# A minibinder on a bacterial DUF123 domain-containing protein, question by question

What should a binder set beside an arginine? The target here, a DUF123 domain-containing protein from Bacteria, carries one at the end of a strand that the binder pairs with, and greasy and acidic residues lie close by. The binder is a 71-residue minibinder. The structures are computed models, and every verdict on binding below likewise comes from computed interface scores, not from experiments.

Target sequence: MKGFYLLFLKLDKGKRIKIGSLGEIYFKKGHYIYVGSAMCGEKRVFRHFSKKKKKRWHIDYLLDMAEIEGMLILRGRKGEEVRIAGKLSEILEGIPGFGAGDSPLDSHLFYTEREPFFVLNKVFKDEYIK

Starting binder sequence: DAEEFKRQLQQALEEFIEALRRRGPPRRSDLFVFEISNDDGTIRIIVVFPSNSFEFLKKALQFIYEVFFLQ

A model of the two together, with the target as the first chain:
Amino acid sequence: MKGFYLLFLKLDKGKRIKIGSLGEIYFKKGHYIYVGSAMCGEKRVFRHFSKKKKKRWHIDYLLDMAEIEGMLILRGRKGEEVRIAGKLSEILEGIPGFGAGDSPLDSHLFYTEREPFFVLNKVFKDEYIK
Amino acid sequence: DAEEFKRQLQQALEEFIEALRRRGPPRRSDLFVFEISNDDGTIRIIVVFPSNSFEFLKKALQFIYEVFFLQ
């Protein structure tokens, strides 16, 4: 299945975390939503749950320190990842530079203090009304 | 369709929970995969979660129902 994914992370307390070339970033207690590509298929996305991997992307550094709550993988066309992340950036604080190396957006990682599905409900209803 | 989707989802969830009870306590490294699709395949969603995150599954399923199937 080709598309994109939403990776849900949680921090029980504020932490300073070194994120590769971005340096040390302070992450507040709460929930984080990472928007990534599944255009290579869903099997490669499962590597985020592996603890035996070399860190290649910003998300790899965060995964060492944050609890993985879960992930949604959604069927979608090329570009839906960026479109959904762009909508999230309009209503949530993004972590500057995070996951943005191959993207027109400033960030693919977003913070919310509250239930992340509440925010996603708003974004997806606006985007999936045909 | 929305009422039928809700019934199918509830049944699938009940079967999944019963299967977990037969396995005994889940291990922390276990991953569970739950797949949802409609009849024509235009909606396909995979929910992935660790064994200690059944609240995530419940919230994810509610979100999926409300966004993709409740009209």

The arginine is Arg75 of the target. In the starting model, strand 2 of the binder runs along target residues 69 to 75, with Arg44 close to Arg75 and Ile46 over Met1, Glu42 and Ile73. Helix 2 of the binder covers a greasy patch built around Phe117 and Phe124. Each trial alters the incumbent, meaning the best design so far, which at first is the starting design.

## The loop by Arg75 and the two ends of the contact

Problem: Is complex formation with the target favoured or disfavoured by G41Y and T42Q, two neighbouring mutations in the loop before strand 2?

Solution: Neither; formation is predicted to be about as good as before, and the incumbent stays. Gly41 gives a backbone hydrogen bond to the target's Arg75, and Tyr41 has no lasting contact. Thr42 only grazes Arg75, and so does Gln42. The lost bond may matter little, since its absence brings no predicted penalty here.

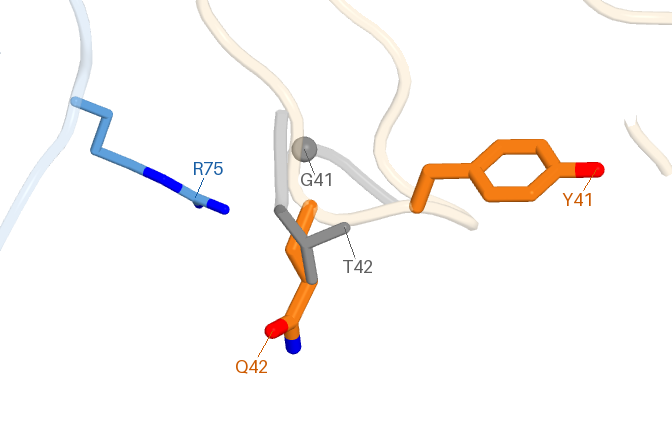
Close-up of T42Q and G41Y beside the target's Arg75, with the old side chains in gray, the new ones in orange and the target in blue. Throughout, dashed lines are the polar contacts of just the one model drawn; the description keeps to bonds found in a majority of the models.

Problem: Does the variant with F49R, at the end of strand 2, and F68V, near the end of helix 2, lose affinity for the target?

Solution: Yes, a plain loss of affinity is predicted, and the incumbent stays. The binder's Phe68 lies against Leu74, Phe124 and Tyr128 of the target; Val68 reaches none of them. Arg49 merely grazes the target, much as Phe49 does. The whole pose shifts, Ile45 leaves Leu74 and Ile46 leaves Met1, while Gln71 moves onto Tyr128. Valine is probably too small to fill the place of phenylalanine, though the two mutations are not separated.

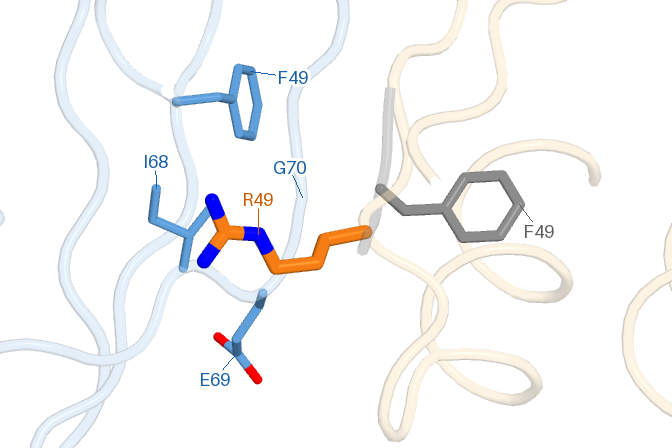
Close-up of F49R with the target's Phe49, Ile68, Glu69 and Gly70.

Problem: Do G41E, in the loop, and A60E, in the middle of helix 2, render the binder less effective at binding the target?

Solution: Yes, far less effective by prediction, so neither is kept. Ala60 sits against the target's Phe117 in the incumbent. The model cannot place the new complex reliably, so its contacts cannot be read. A likely reason is that Glu60 brings a charge to a greasy aromatic surface, but G41E changes at the same time.

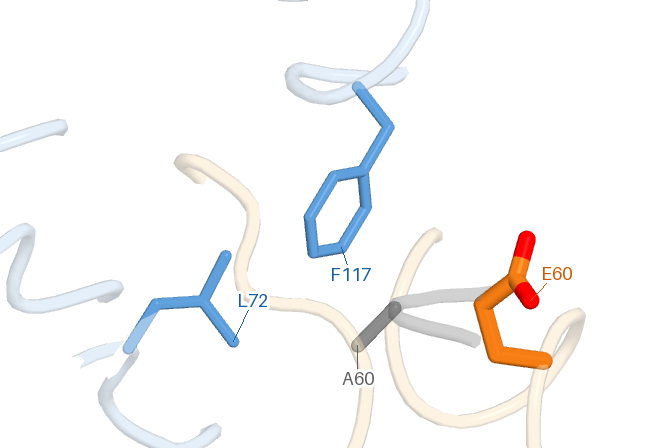
Close-up of A60E, with the variant laid onto the earlier design's pose, near the target's Leu72 and Phe117.

## Glu42 and the helix 2 face

Problem: Is complex formation favoured or disfavoured by I46R, in the middle of strand 2, together with E66Q on helix 2?

Solution: Neither; the predicted result is about level, and the incumbent stays. Arg46 keeps the backbone pairing with the target's Ile73, still touches Met1 and Ile73, and adds a salt bridge to Glu42. Gln66 keeps the hydrogen bond to Asn121 that Glu66 makes. Around them, Arg44 leaves Met1 and Ile43 takes its place there. The new salt bridge looks useful on charge alone, and the contacts do not explain why no gain follows.

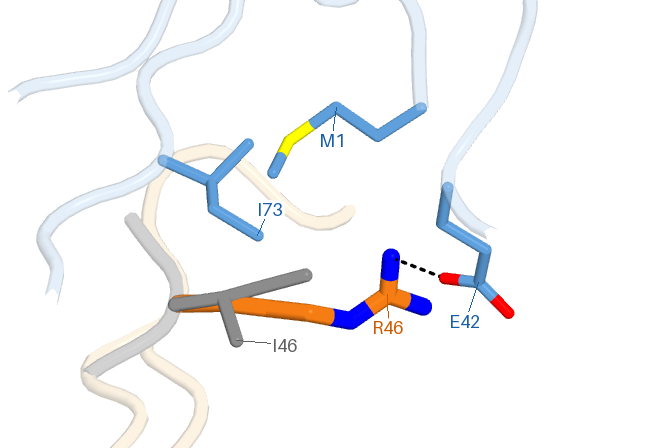
Close-up of I46R with the target's Met1, Glu42 and Ile73.

Problem: Does the variant with V47A on strand 2 and A60D, V67P and F68M on helix 2 lose affinity for the target?

Solution: Yes, a large loss is predicted, and the incumbent stays. Before the change, Val47 covers Leu72, Ala60 meets Phe117, Val67 meets Asn121 and Phe124, and Phe68 meets Leu74, Phe124 and Tyr128. Afterwards no dependable pose emerges. Proline fits poorly within a helix, so V67P is a plausible culprit, but four mutations arrive together and none can be singled out.

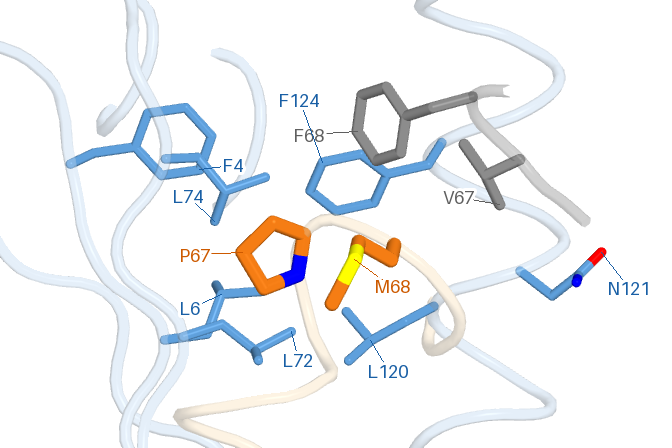
Close-up of F68M and V67P, with the variant laid onto the earlier design's pose, near the target's Phe4, Leu6, Leu72, Leu74, Leu120, Asn121 and Phe124.

Problem: Do I46K on strand 2 and K59R on helix 2 render the binder less effective at binding the target?

Solution: No, more effective by prediction; both mutations are carried forward in a new incumbent. Lys46 forms a salt bridge with the target's Glu42, stays on Met1 and keeps the backbone pairing with Ile73. Arg59 holds the salt bridge to Glu115 and the contact with Phe117 that Lys59 has. Opposite charge at Glu42 probably helps, yet Arg46 makes the same bridge in an earlier trial without a gain, so charge cannot be the whole story.

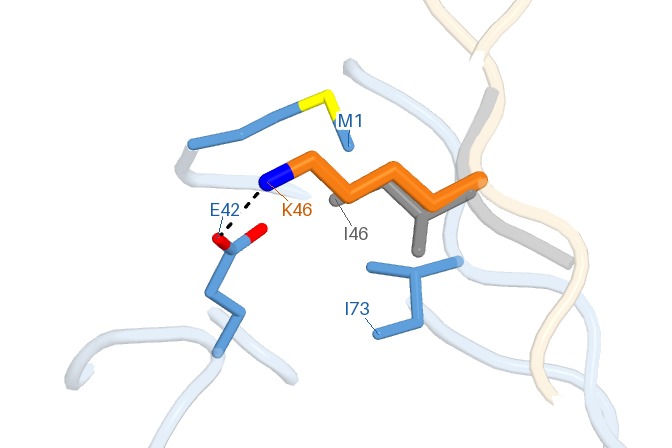
Close-up of I46K with the target's Met1, Glu42 and Ile73.

## The Arg75 end of the paired strands

Problem: Is complex formation favoured or disfavoured by R44E on strand 2, joined by E15K on helix 1, S53N in a loop and E66D on helix 2?

Solution: Favoured, by prediction, and all four mutations pass into the new incumbent. Arg44 puts like charge near the target's Arg75; Glu44 turns that into a salt bridge while keeping the backbone pairing and the contact with Met1. Asn53 hydrogen-bonds to the backbone of Glu69, where Ser53 only brushes by. Asp66 gives up the bond to Asn121, and residue 15 touches nothing on the target. The charge reversal is the likeliest help, though the trial does not isolate it.

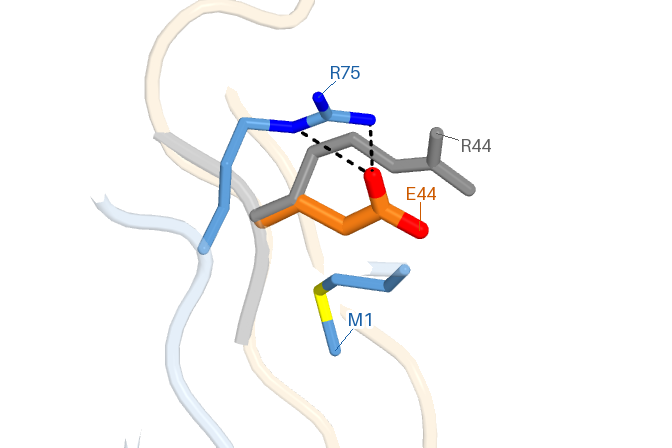
Close-up of R44E with the target's Met1 and Arg75.

Problem: Does the variant with E44H and F49W on strand 2, A60L on helix 2 and L70I near the chain's end lose affinity for the target?

Solution: Yes, affinity is predicted to fall, and the incumbent stays. His44 keeps a hydrogen bond to Arg75 but not the salt bridge. Leu60 reaches both Phe8 and Phe117, more than Ala60 does. Trp49 and Ile70 still only graze the target. Elsewhere Ile45 comes off Leu74 and Asn53 loses its bond to Glu69. Losing the negative charge beside Arg75 may contribute, but four mutations share the result.

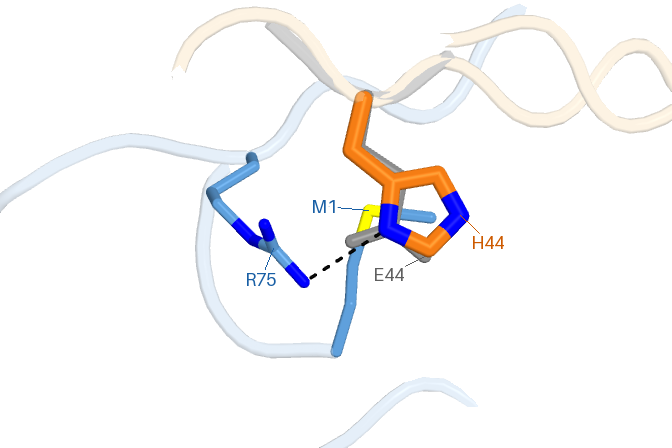
Close-up of E44H with the target's Met1 and Arg75.

Problem: Do L31I on strand 1, T42N in the loop, I45M on strand 2 and L70I near the chain's end render the binder less effective at binding the target?

Solution: Yes, less effective by prediction, and none is kept. The swapped residues hold their main places: Ile31 stays on the target's Phe49, and Met45 on Leu74. The visible loss is next door, where Glu44 no longer lies snugly against Met1 and Arg75. Whether that causes the drop, or which mutation brings it about, the contacts do not say.

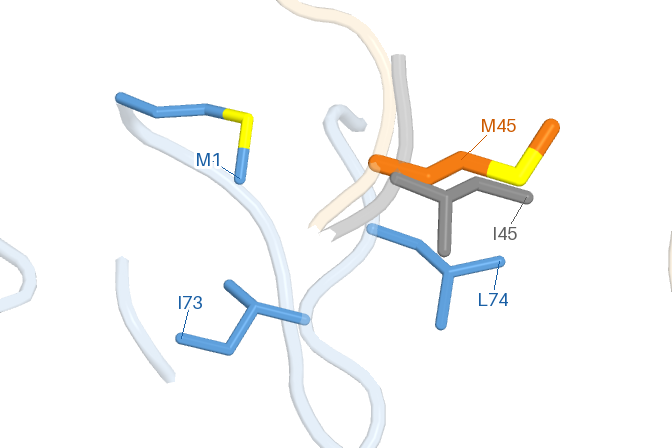
Close-up of I45M with the target's Met1, Ile73 and Leu74.

## Helix 2 and the residues behind it

Problem: Is complex formation favoured or disfavoured by F56W on helix 2, with N38D and T42E in loops and L70K near the chain's end?

Solution: Disfavoured, by prediction; the incumbent stays. Trp56 keeps every partner of Phe56, namely Phe8, Glu69, Gly70, Met71 and Phe117, and adds Leu72. Glu42 of the binder only skims Arg75, as Thr42 does, and Asp38 and Lys70 have no steady contact. The contacts therefore do not explain the loss, and a larger aromatic surface brings no visible reward.

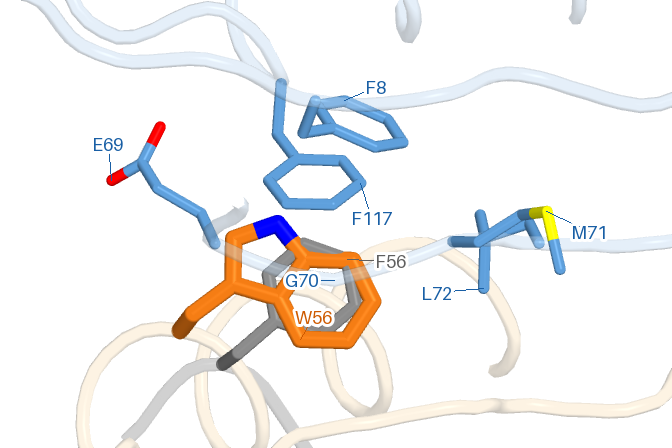
Close-up of F56W with the target's Phe8, Glu69, Gly70, Met71, Leu72 and Phe117.

Problem: Does the variant with S51A, in a loop, and L57A, on helix 2, lose affinity for the target?

Solution: Yes, a loss is predicted, and the incumbent stays. Neither residue touches the target before or after, so the interface gives no direct reason. Leu57 is a large greasy side chain that may help hold the binder itself together, and alanine would do that less well. This remains an inference, with S51A changed alongside.

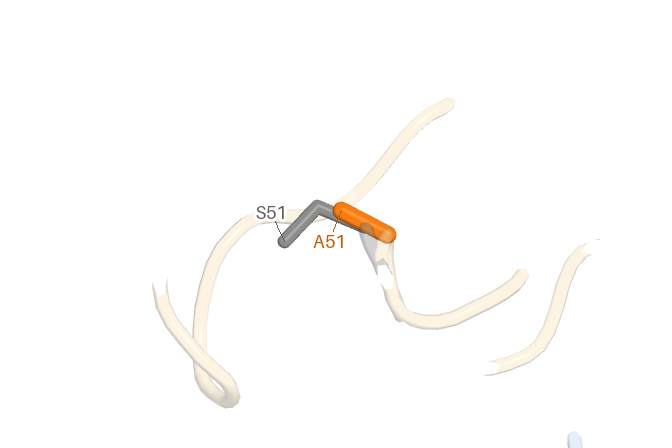
Close-up of S51A, where no target residue is close enough to be drawn.

Problem: Do E44Y on strand 2 and F68D on helix 2 render the binder less effective at binding the target?

Solution: Yes, less effective by prediction, and both are dropped. Tyr44 keeps the backbone pairing with Arg75 and still lies against it, but the salt bridge and the contact with Met1 go. Asp68 loses Leu74, Phe124 and Tyr128 altogether, and Val67 comes away from Asn121. A charged side chain is a poor stand-in for phenylalanine on a greasy patch, which probably accounts for part of the drop.

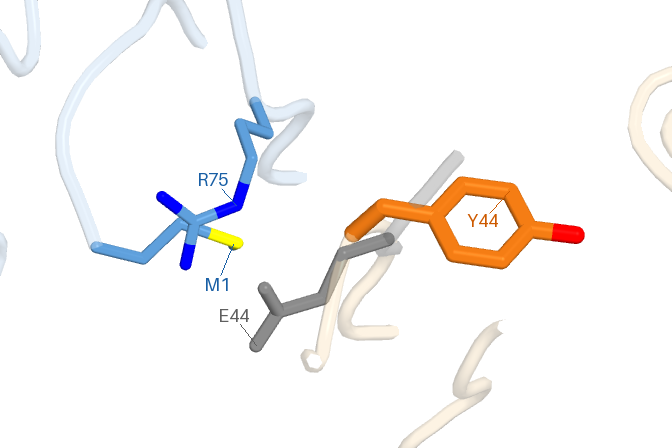
Close-up of E44Y with the target's Met1 and Arg75.

## Strand 2 over Glu42, and its neighbours

Problem: Is complex formation favoured or disfavoured by K46I on strand 2 and R59K on helix 2, which restore the starting residues there, along with A2L on helix 1 and E35K on strand 1?

Solution: Disfavoured, by prediction; the incumbent stays. Ile46 gains contact with Ile73 but gives up Met1, Glu42 and the salt bridge. Lys59 still serves Glu115 and Phe117. Leu31 and Val33 slip off the target's Phe49 and Phe46, while Asp40 finds a new salt bridge with Arg77. Losing the positive charge opposite Glu42 is a reasonable suspect, though not an isolated one.

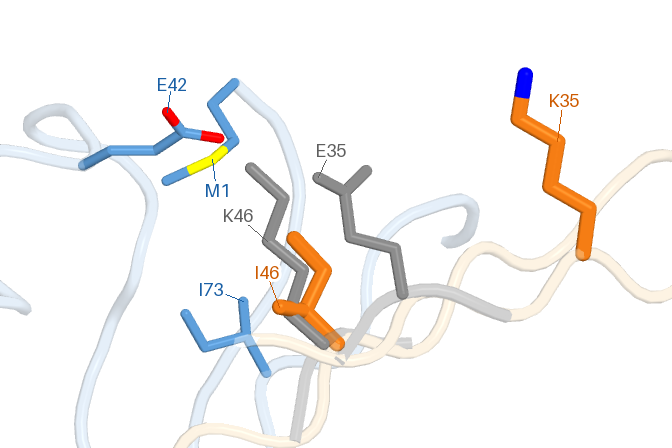
Close-up of K46I and E35K with the target's Met1, Glu42 and Ile73.

Problem: Does the variant with L31K on strand 1, K46L and V47F on strand 2, and L70K near the chain's end lose affinity for the target?

Solution: Yes, a loss is predicted, and the incumbent stays. Leu46 covers Met1, Phe46 and Ile73 of the target but cannot bridge to Glu42. Lys31 moves from Phe49 to Phe46, and Phe47 stays on Leu72 as Val47 does. Asn53 loses its bond to Glu69, while Arg59 gains a salt bridge to that residue. Again an uncharged side chain at 46 leaves Glu42 unanswered, which may be part of the cost.

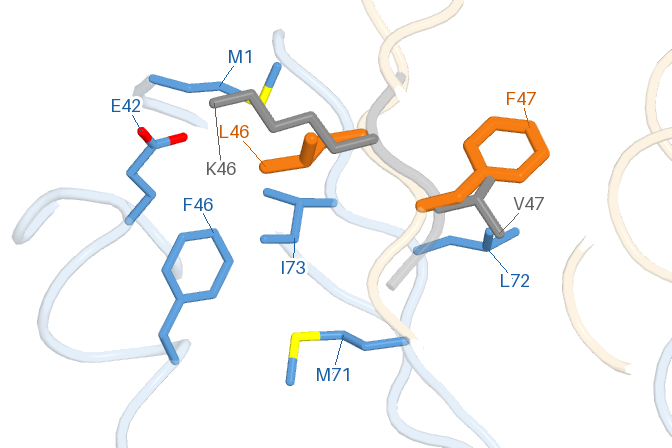
Close-up of K46L and V47F with the target's Met1, Glu42, Phe46, Met71, Leu72 and Ile73.

## Away from the contact, and back to the strands

Problem: Do L57A on helix 2 and Q71N at the chain's last position render the binder less effective at binding the target?

Solution: Yes, less effective by prediction, so the incumbent stays. Neither residue has a steady contact with the target, before or after. L57A also appears in an earlier losing pair, which fits the idea that Leu57 supports the binder's own fold, but neither trial tests it alone.

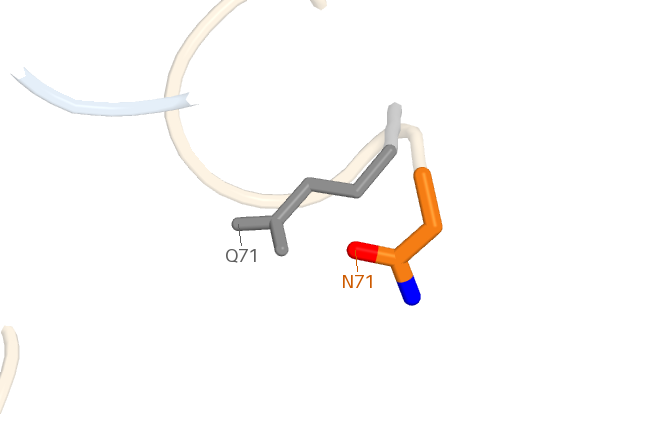
Close-up of Q71N, where no target residue is close enough to be drawn.

Problem: Is complex formation favoured or disfavoured by I17E on helix 1 and T42E in the loop?

Solution: Strongly disfavoured, by prediction; the incumbent stays. Residue 17 does not touch the target, and residue 42 only skims Arg75 in either form. The contacts leave the size of the fall unexplained. If Ile17 is buried within the binder, a charge there would be costly, but that is a guess from its greasy character.

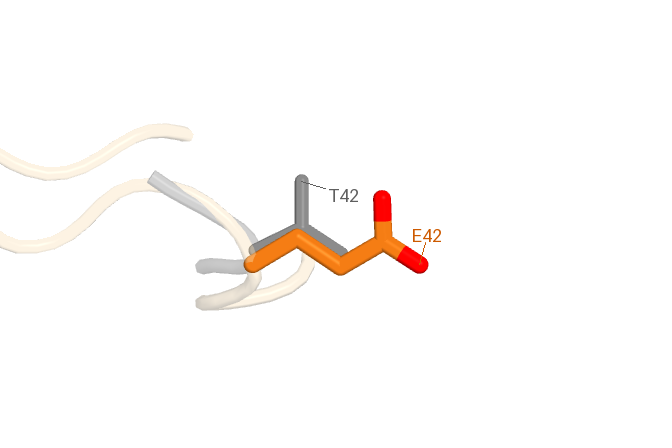
Close-up of T42E, where no target residue is close enough to be drawn.

Problem: Does the variant with L31A on strand 1 and I45P, K46A and F49L on strand 2 lose affinity for the target?

Solution: Yes, a large loss is predicted, and none of the four is kept. Ala31 no longer reaches the target's Phe49, Pro45 only grazes Ile73 and Leu74, and Ala46 keeps the backbone pairing but loses Met1 and the salt bridge to Glu42. Val33, Glu44 and Val48 lose contacts too. Shorter side chains leaving gaps is a fair inference, shared among all four mutations.

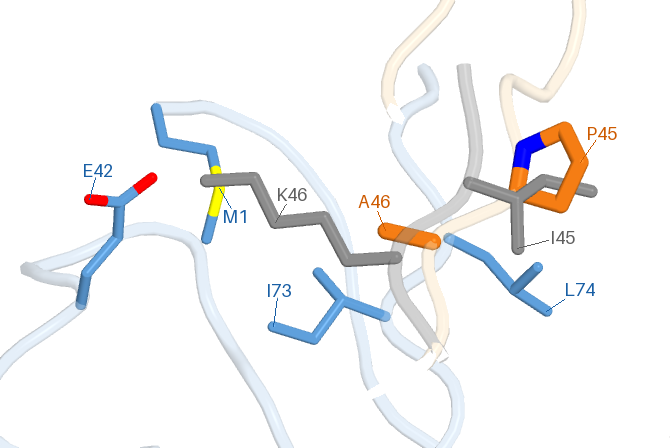
Close-up of K46A and I45P with the target's Met1, Glu42, Ile73 and Leu74.

## The finished binder

The last incumbent, the one that gains R44E and its three companions, is the best design overall, and it is predicted to be far better than the start. It carries E15K, R44E, I46K, S53N, K59R and E66D.

Final binder sequence: DAEEFKRQLQQALEKFIEALRRRGPPRRSDLFVFEISNDDGTIEIKVVFPSNNFEFLKRALQFIYDVFFLQ

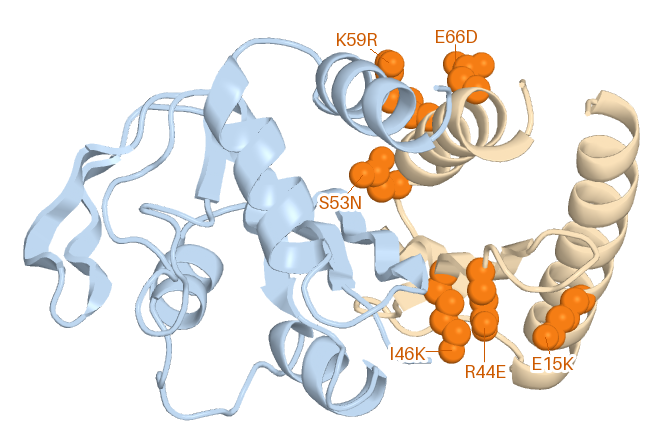
The whole final complex, with the target in pale blue, the binder in pale orange and the side chains that differ from the start as orange spheres.

## What this target wants from a binder

What do the predictions favor along the strands? They favor a strand that pairs with target residues 71 to 75 and carries matched charges: an acid at binder position 44 for Arg75, and lysine at 46 for Glu42. Histidine and tyrosine at 44 both appear in losing variants, as do isoleucine, leucine and alanine at 46 once lysine is in place. Arginine at 46 only breaks even. Between and beside these, Leu31, Ile45 and Val47 supply greasy contact, and every replacement tried there falls in a losing group.

What does helix 2 need? Aromatic side chains at 56, 63 and 68 cover the patch around Phe117 and Phe124, although position 63 is never varied. Position 60 seems to want something small and uncharged: glutamate, aspartate and leucine all lose there, always in company. A positive side chain at 59 suits Glu115, with lysine and arginine not clearly separated. Asn53 offers a useful-looking bond to the backbone of Glu69.

What is best avoided? The predictions speak against charge on the greasy patch, proline in the pairing strand or helix 2, and casual changes to Leu57 or Ile17, which never touch the target. Added contact is no guarantee either, as F56W and A60L show. Most of these lessons come from mutations made together, so each is a lead to test singly, not a settled rule.